A surface made mostly of loops poses a double chemical problem. Its exposed backbone groups give up hydrogen bonds to water when a binder covers them, while the nonpolar side chains among them offer only an irregular surface to pack against. The site considered here, on a DUF3347 domain-containing protein from Bacteroidota, was of this kind.

Target sequence: MKSTIQKFNTKTNNTMMRKFLSLLVYFGLTSILYSCGNSHKSDEKNRTDQSANYDVPASGVLDNYIRLKDALVQSDASLAAKAAGRLIFSIPDGQDELMKKIRFDAQHIADTENVDHQRDHFNTLSDNIYAWVKESNVNDQKLYKQFCPMAFNNEGAYWLSAEKEVNNPYFGNKMLHCGSVKEEL

Starting binder, a 64-residue miniprotein with four helices: DLKDMSREEAKEYAKNNPEFLELFMKVFGGDNEESAKEMFAYSVEQGKDLEEIKEMVKKIIKKQ

In silico complex, binder last:
């Protein structure tokens, strides 16, 4: 969804965009947007909300994962889709199998305006980001693996946060503090 | 009655019933009072009565 077309002032609401922002951060390049098939309602409202800091270059997969988590804490589907698009752009070419799974879920998050669908994919995305961090030690700051036992009809779900304080991305304001830290990375 | 409580009233009810609060805190590992109060308030908002909430908590603890 975040694409170079980002400079085209299109949409509202809750359009997904294609970007390469994280590629720029990896290689000194800024990537812009995925534009996802919003064959549903082309939310073509003018995206003036896109003047927000979302267009600022983001560093990498992990930073955009955290931005995505924070958007879901706010129940902001448009911002979550934008962060997922930036996450996709930050994935280097020639990805291995784990990065393919990360891209798959991030793409589905970027392609929808439904926060509940985004949270479904965020659940699996979080497990794969965790596996990636454990495998490669890519985090340069401490991360906290957090868990809410009530997510998904009490099946429970995990996520990663840069902050020890629990702010729940699966419930947002409905149960903002639902969770506990299960591991420090 | 639980169903007429606001979210803040439900949190206060949980705070004032420490035996229930202690049971609910086991869901989160025993040191997470705010999470337990939020769990109770959310369950009340969804229309659950005390017995339904206790049963839910017992099932969650069993999974741990």
């Amino acid at each position: 969804m975040k694409s170079t077309i980002q400079k085209f002032n299109t949409k509202t609401n809750n359009t997904m965009m294609r970007k390469f922002l994280s590629l720029l951060v990896y290689f000194g390049l800024t990537s812009i947007l995925y534009s996802c098939g919003n064959s549903h309602k082309s939310d073509e409202k003018n995206r003036t909300d896109q003047s927000a800091n979302y267009d600022v270059p983001a560093s990498g997969v992990l930073d955009n994962y955290i931005r995505l988590k924070d958007a879901l804490v706010q129940s902001d589907a448009s911002l979550a889709a934008k962060a997922a698009g930036r996450l996709i752009f930050s994935i280097p070419d020639g990805q291995d199998e784990l990065m393919k799974k990360i891209r798959f879920d991030a793409q589905h998050i970027a392609d929808t305006e439904n926060v509940d669908h985004q949270r479904d994919h965020f659940n699996t995305l979080s497990d794969n980001i965790y596996a990636w961090v454990k495998e490669s030690n890519v985090n340069d700051q401490k991360l906290y693996k957090q868990f809410c036992p009530m997510a998904f009809n009490n099946e429970g779900a995990y996520w990663l946060s840069a902050e020890k304080e629990v702010n729940n991305p699966y419930f947002g304001n409905k149960m903002l503090h639902c969770g506990s830290v299960k591991e420090e990375l | 009655d639980l169903k007429d409580m606001s979210r803040e009233e439900a949190k206060e009810y949980a705070k004032n019933n420490p035996e229930f609060l202690e049971l609910f805190m086991k869901v989160f590992g025993g040191d997470n009072e705010e999470s337990a109060k939020e769990m109770f308030a959310y369950s009340v908002e969804q229309g659950k009565d005390l017995e339904e909430i206790k049963e839910m908590v017992k099932k969650i603890i069993k999974k741990q």

All structures and outcomes here were computed, so each verdict reflects a prediction about the interface and not a laboratory measurement.

In the starting model, the binder's second and fourth helices lay against a target loop containing Pro149, Met150 and Asn154. Its third helix and the loop before it met the target stretch from Phe171 to Gly179. Each design was made from, and compared with, the best one so far, called the current lead.

## Design 1: Glu38Met

Replacing Glu38 in the binder's third helix with methionine was computed to be strongly unfavorable. The glutamate had rested against target Met175 and His177 and formed hydrogen bonds with the backbone of Leu176, His177 and Cys178. With methionine, the binder could not be placed reliably. Methionine has a similar reach but no carboxylate, which suggested that filling the space was not enough.

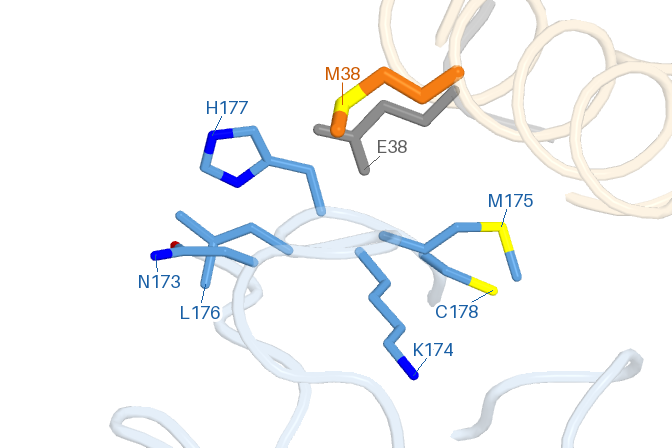
Glu38Met is shown beside the target stretch from Asn173 to Cys178, with the old side chain gray, the new one orange and the target's residues blue. Here and below, any dashes link polar atoms that lie close in one sampled model; some don't hold up in repeat predictions, and the text doesn't count them.

## Design 2: Glu38Thr

With Glu38Thr, the modelled interaction got weaker, and again no dependable arrangement of the complex emerged. Threonine can form hydrogen bonds, but it is short, uncharged and branched near the backbone. Its hydroxyl was probably a poor substitute for a carboxylate facing a run of target backbone groups.

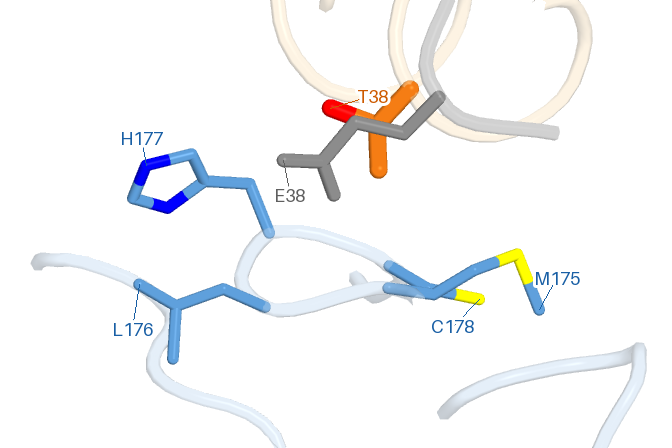
Glu38Thr is shown with target Met175, Leu176, His177 and Cys178.

## Design 3: Glu38Leu, Ser43Thr and Met56Gln

Together, Glu38Leu and Ser43Thr in the third helix and Met56Gln in the fourth made the modelled interaction much weaker. Binder Ser43 had only grazed target Met150, whereas Met56 had packed against it. The variant had no trustworthy pose from which to read new contacts. Losing the carboxylate fitted the earlier results, but a more polar neighbor for Met150 could also have hurt, and the effects could not be separated.

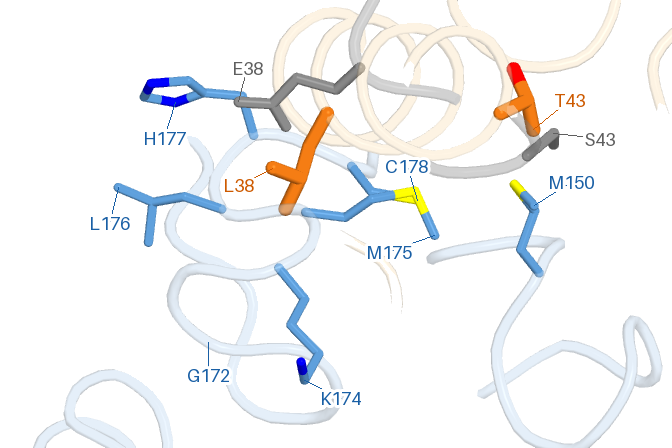
Glu38Leu and Ser43Thr are shown with the variant laid onto the earlier design's pose, near target Met150 and Lys174 to Cys178.

## Design 4: Ala10Leu

Ala10Leu, in the binder's first helix, was computed to be favorable and became the current lead. Neither side chain made steady contact with the target, so the contacts did not explain the gain. The larger leucine may have improved packing within the binder, though that was conjecture.

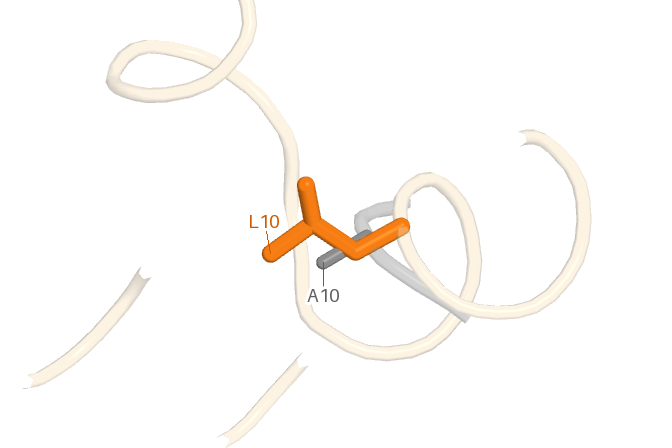
Ala10Leu is shown with no target residue close enough to be drawn.

## Design 5: Tyr42Ser

The modelled interaction got far weaker when Tyr42, in the third helix, became serine. The tyrosine had lain against target Phe171, Lys174 and Met175, and without it the binder's placement was uncertain. An aromatic ring can cover a phenylalanine, a methionine and the hydrocarbon part of a lysine at once. Serine kept a hydroxyl but offered almost none of that surface, the likely reason for the loss.

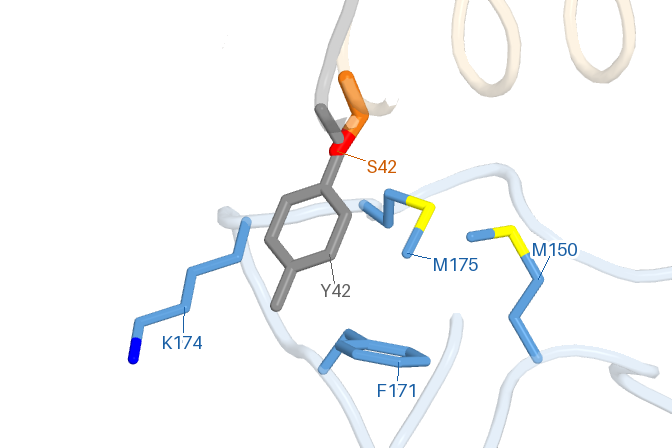
Tyr42Ser is shown with target Met150, Phe171, Lys174 and Met175.

## Design 6: Ser35Gly

Ser35Gly, near the start of the third helix, was computed to be strongly favorable and was carried forward alongside Leu10. The serine had formed hydrogen bonds with the backbone of target His177 and Gly179, while glycine merely brushed His177.

The neighboring binder residues changed their contacts too. Asn32 now bonded to the backbone of both His177 and Gly179, the serine's former partners. Glu38 gained a hydrogen bond to the His177 side chain and lost the one to the Cys178 backbone. Removing the serine side chain plausibly let these neighbors fit the target loop better. A residue that makes hydrogen bonds is therefore not necessarily the best occupant of its position.

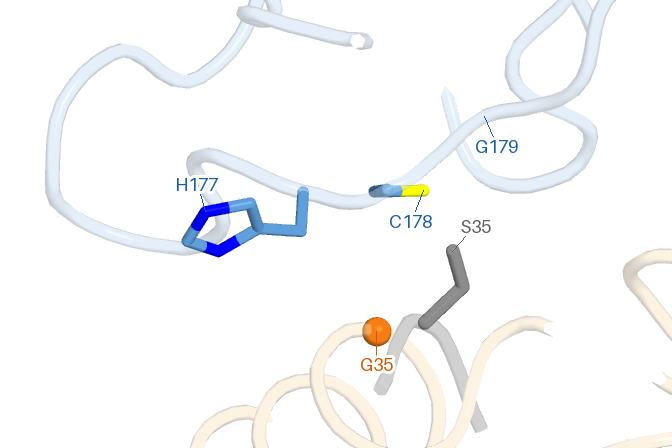
Ser35Gly is shown with target His177, Cys178 and Gly179.

## Design 7: Arg7Lys

Exchanging Arg7 in the first helix for lysine left the modelled interaction essentially unchanged, and the current lead was kept. In that lead, arginine bonded to the backbone of target Asn173 and Lys174 and also leaned on Lys174. Lysine retained only the bond to Asn173. Either long, positive side chain can donate to a backbone carbonyl, and the additional contacts of arginine apparently mattered little.

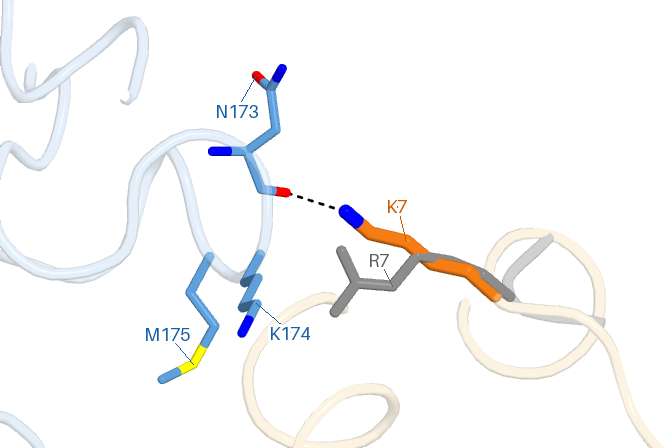
Arg7Lys is shown with target Asn173, Lys174 and Met175.

## Design 8: Ala14Leu, Lys54Ile and Ile60Leu

Combining Ala14Leu in the first helix with Lys54Ile and Ile60Leu in the fourth made the modelled interaction stronger, and all three entered the current lead. Positions 14 and 54 had no lasting contact with the target before or after. At position 60, isoleucine had touched target Pro149 in the preceding lead, while leucine reached both Pro149 and Asn154.

Leucine branches farther from the backbone and generally suits a helix better, so it may have fitted this spot more comfortably. However, isoleucine had also reached Asn154 in the starting model, and the other replacements could have acted through the binder's fold. No single one could be credited.

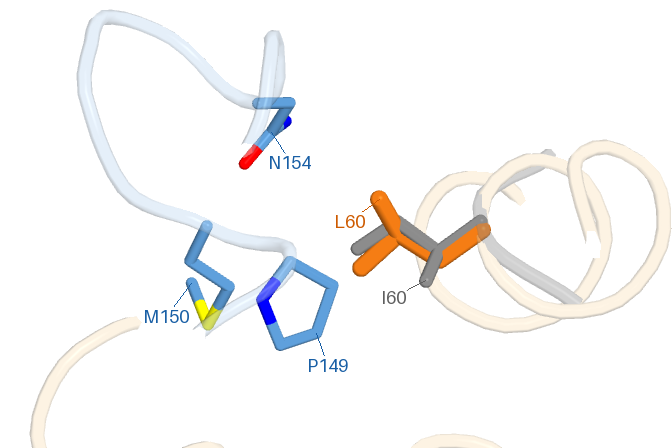
Ile60Leu is shown with target Pro149, Met150 and Asn154.

## Design 9: Phe28Arg

Phe28Arg, in the second helix, was computed to be unfavorable. Phenylalanine had packed against target Pro149, Cys178 and Gly179. Arginine instead lay against target Phe147 and Lys182 and formed a hydrogen bond with Tyr158, which put its positive charge close to that of Lys182.

Elsewhere, the backbone of binder Gly29 gained hydrogen bonds to target Gly179 and Ser180, and binder Met39 met target Met175. These additions evidently did not make up for the change. The vacated nonpolar patch and the repulsion between like charges were both plausible costs.

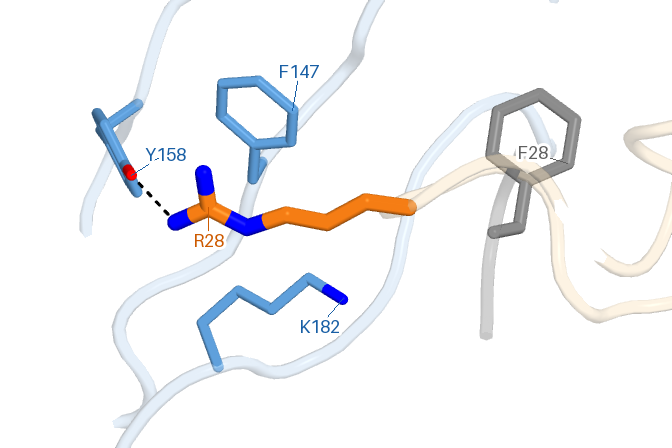
Phe28Arg is shown with the old binder laid onto the new pose, beside target Phe147, Tyr158 and Lys182.

## Design 10: Lys63Arg

Lys63Arg, at the end of the fourth helix, was computed to be about neutral and was not adopted. Lysine had bonded to the backbone of target Asn154, and arginine kept that bond while also reaching the backbone of Pro149. Near a chain end, an added hydrogen bond may do little more than replace one made with water.

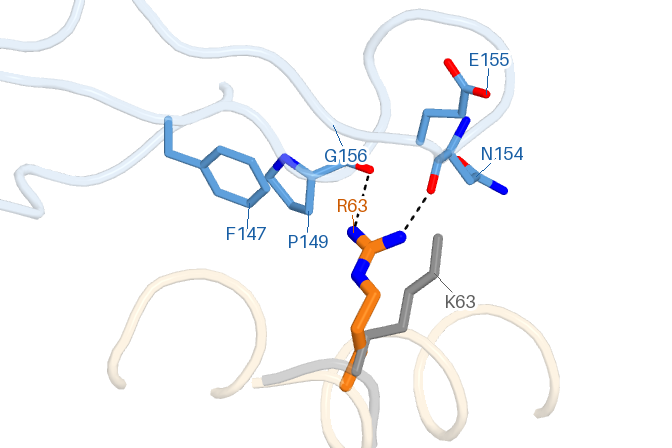
Lys63Arg is shown with target Phe147, Pro149, Asn154, Glu155 and Gly156.

## Design 11: Glu38Ala

Trimming Glu38 to alanine made the modelled interaction much weaker. This variant did yield readable contacts: alanine still touched target Met175, but the packing on His177, the bond to its side chain and the bonds to the Leu176 and His177 backbone were gone. Because alanine is small and sits well in helices, crowding or a disturbed helix seemed unlikely. The missing carboxylate was the simpler explanation.

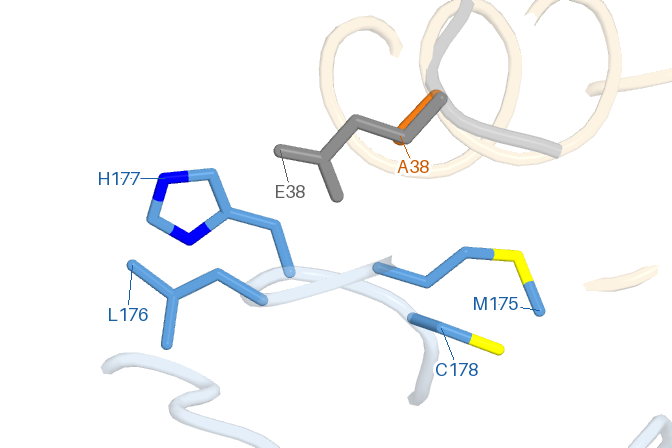
Glu38Ala is shown with target Met175, Leu176, His177 and Cys178.

## Design 12: Val27His

Histidine in place of Val27, in the second helix, was computed to be highly unfavorable. Both residues packed against target Pro149, so the contacts alone did not account for the drop. One possibility was that the larger, polar imidazole fitted poorly where a compact hydrocarbon had met the proline ring.

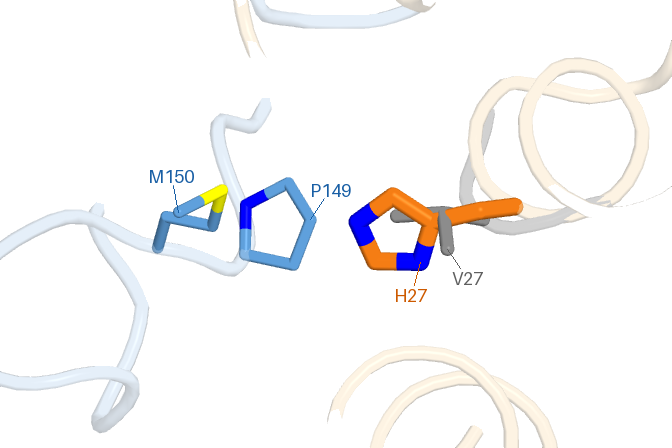
Val27His is shown with target Pro149 and Met150.

## Design 13: Leu60Ala

After Leu60Ala, the modelled interaction got weaker. Leucine had extended from the fourth helix to target Pro149 and Asn154, whereas alanine held no steady contact. This suggested that the position needed enough nonpolar bulk to bridge the gap. It did not establish that leucine was better than the original isoleucine.

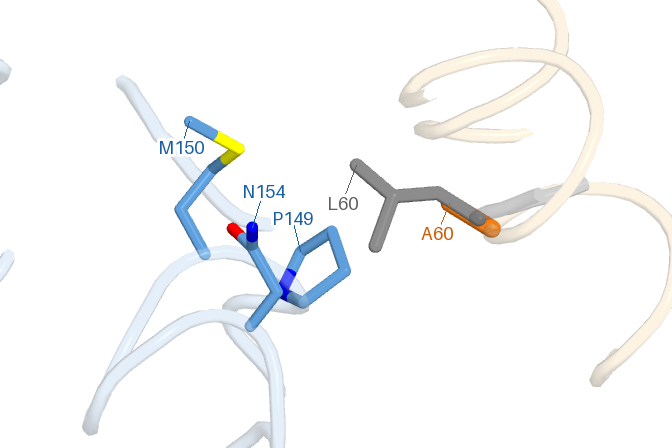
Leu60Ala is shown with target Pro149, Met150 and Asn154.

## Design 14: Glu38Asp

Shortening Glu38 to aspartate made little difference to the modelled interaction, and glutamate stayed in the current lead. Aspartate preserved the packing on target Met175 and His177 and the bonds to the Leu176 and His177 backbone, losing only the bond to the His177 side chain. Set beside methionine, threonine and alanine, it implied that a carboxylate accepting hydrogen bonds from backbone amides mattered more than exact length.

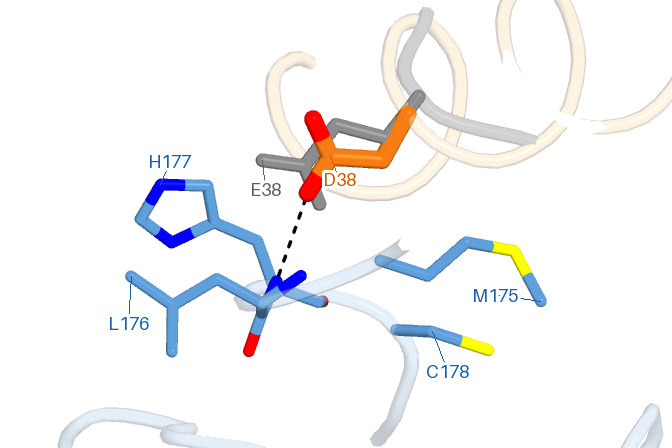
Glu38Asp is shown with target Met175, Leu176, His177 and Cys178.

## Design 15: Asn32Ile, Glu34Gln and Glu38Ile

The combination of Asn32Ile, in the loop before the third helix, with Glu34Gln and Glu38Ile within that helix was computed to be very unfavorable. In the current lead, Asn32 bonded to the backbone of target His177 and Gly179, Glu34 rested on His177, and Glu38 bonded to Leu176 and His177. The variant could not be positioned with confidence. Isoleucine side chains cannot make such bonds, and the change at position 38 might have been enough by itself, so nothing firm followed about positions 32 and 34.

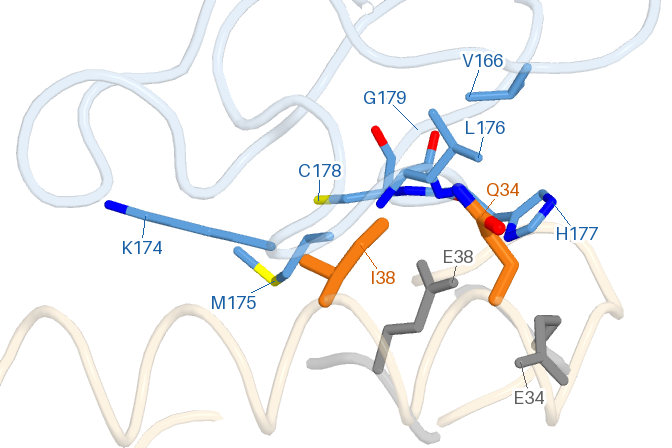
Glu38Ile and Glu34Gln are shown with the variant laid onto the earlier design's pose, near target Val166 and Lys174 to Gly179.

## Design 16: Phe28Ile

With Phe28Ile, the modelled interaction held roughly steady, and the replacement was not kept. Isoleucine lost the contact with target Pro149 but still packed on Cys178 and Gly179, and its backbone formed a hydrogen bond to Ser180. Binder Met39 also gained contacts with target Met175 and Cys178. Taken with the arginine result, this suggested that position 28 suited a nonpolar side chain, which did not have to be aromatic.

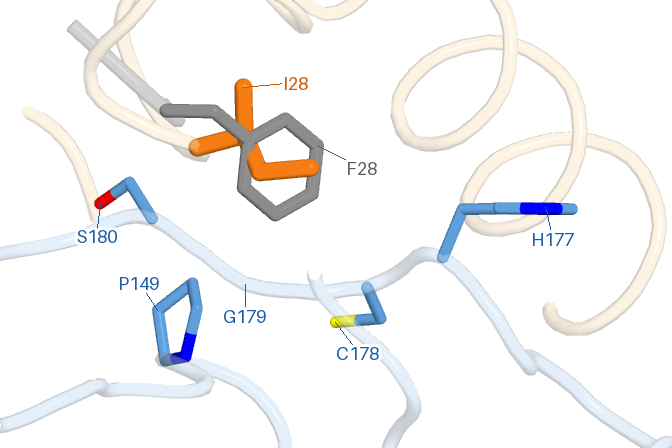
Phe28Ile is shown with target Pro149, His177, Cys178, Gly179 and Ser180.

## What the predictions favored

The best design overall was design 8, carrying Ala10Leu, Ala14Leu, Ser35Gly, Lys54Ile and Ile60Leu. Its interface was predicted with confidence, and its modelled interaction was far stronger than that of the starting binder.

Final sequence: DLKDMSREELKEYLKNNPEFLELFMKVFGGDNEEGAKEMFAYSVEQGKDLEEIIEMVKKLIKKQ

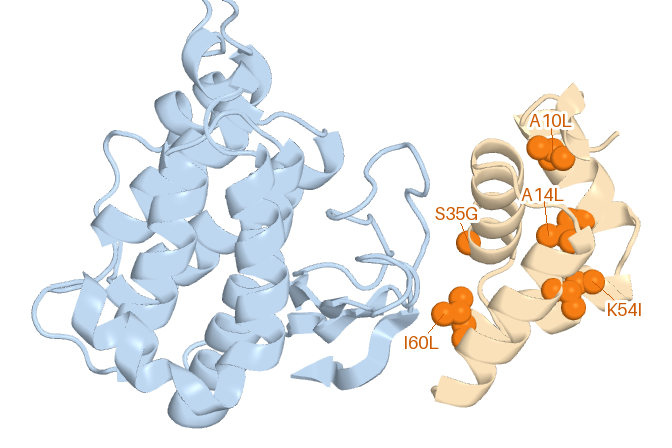
The whole final complex is shown with the target pale blue, the binder pale orange and the side chains that differ from the start as orange spheres.

Along the target backbone at Leu176 and His177, the predictions favored a carboxylate at binder position 38, from either glutamate or aspartate. Next to it they favored glycine over serine at position 35, with Asn32 bonding to the backbone of His177 and Gly179.

Around this polar center they favored nonpolar packing: a large ring such as Tyr42 over target Phe171, Lys174 and Met175, phenylalanine or isoleucine at position 28 against Cys178 and Gly179, and the compact Val27 and a leucine-sized residue at position 60 against Pro149. Binder Met39 and Met56 covered target Met150, though neither was tested alone. Positions 7 and 63 accepted lysine or arginine, and leucine at position 10 helped without touching the target.

The changes to avoid, by these predictions, were removing the carboxylate at position 38, shrinking the side chains at 42 or 60, putting histidine at 27, and placing a positive charge at 28, within reach of target Lys182.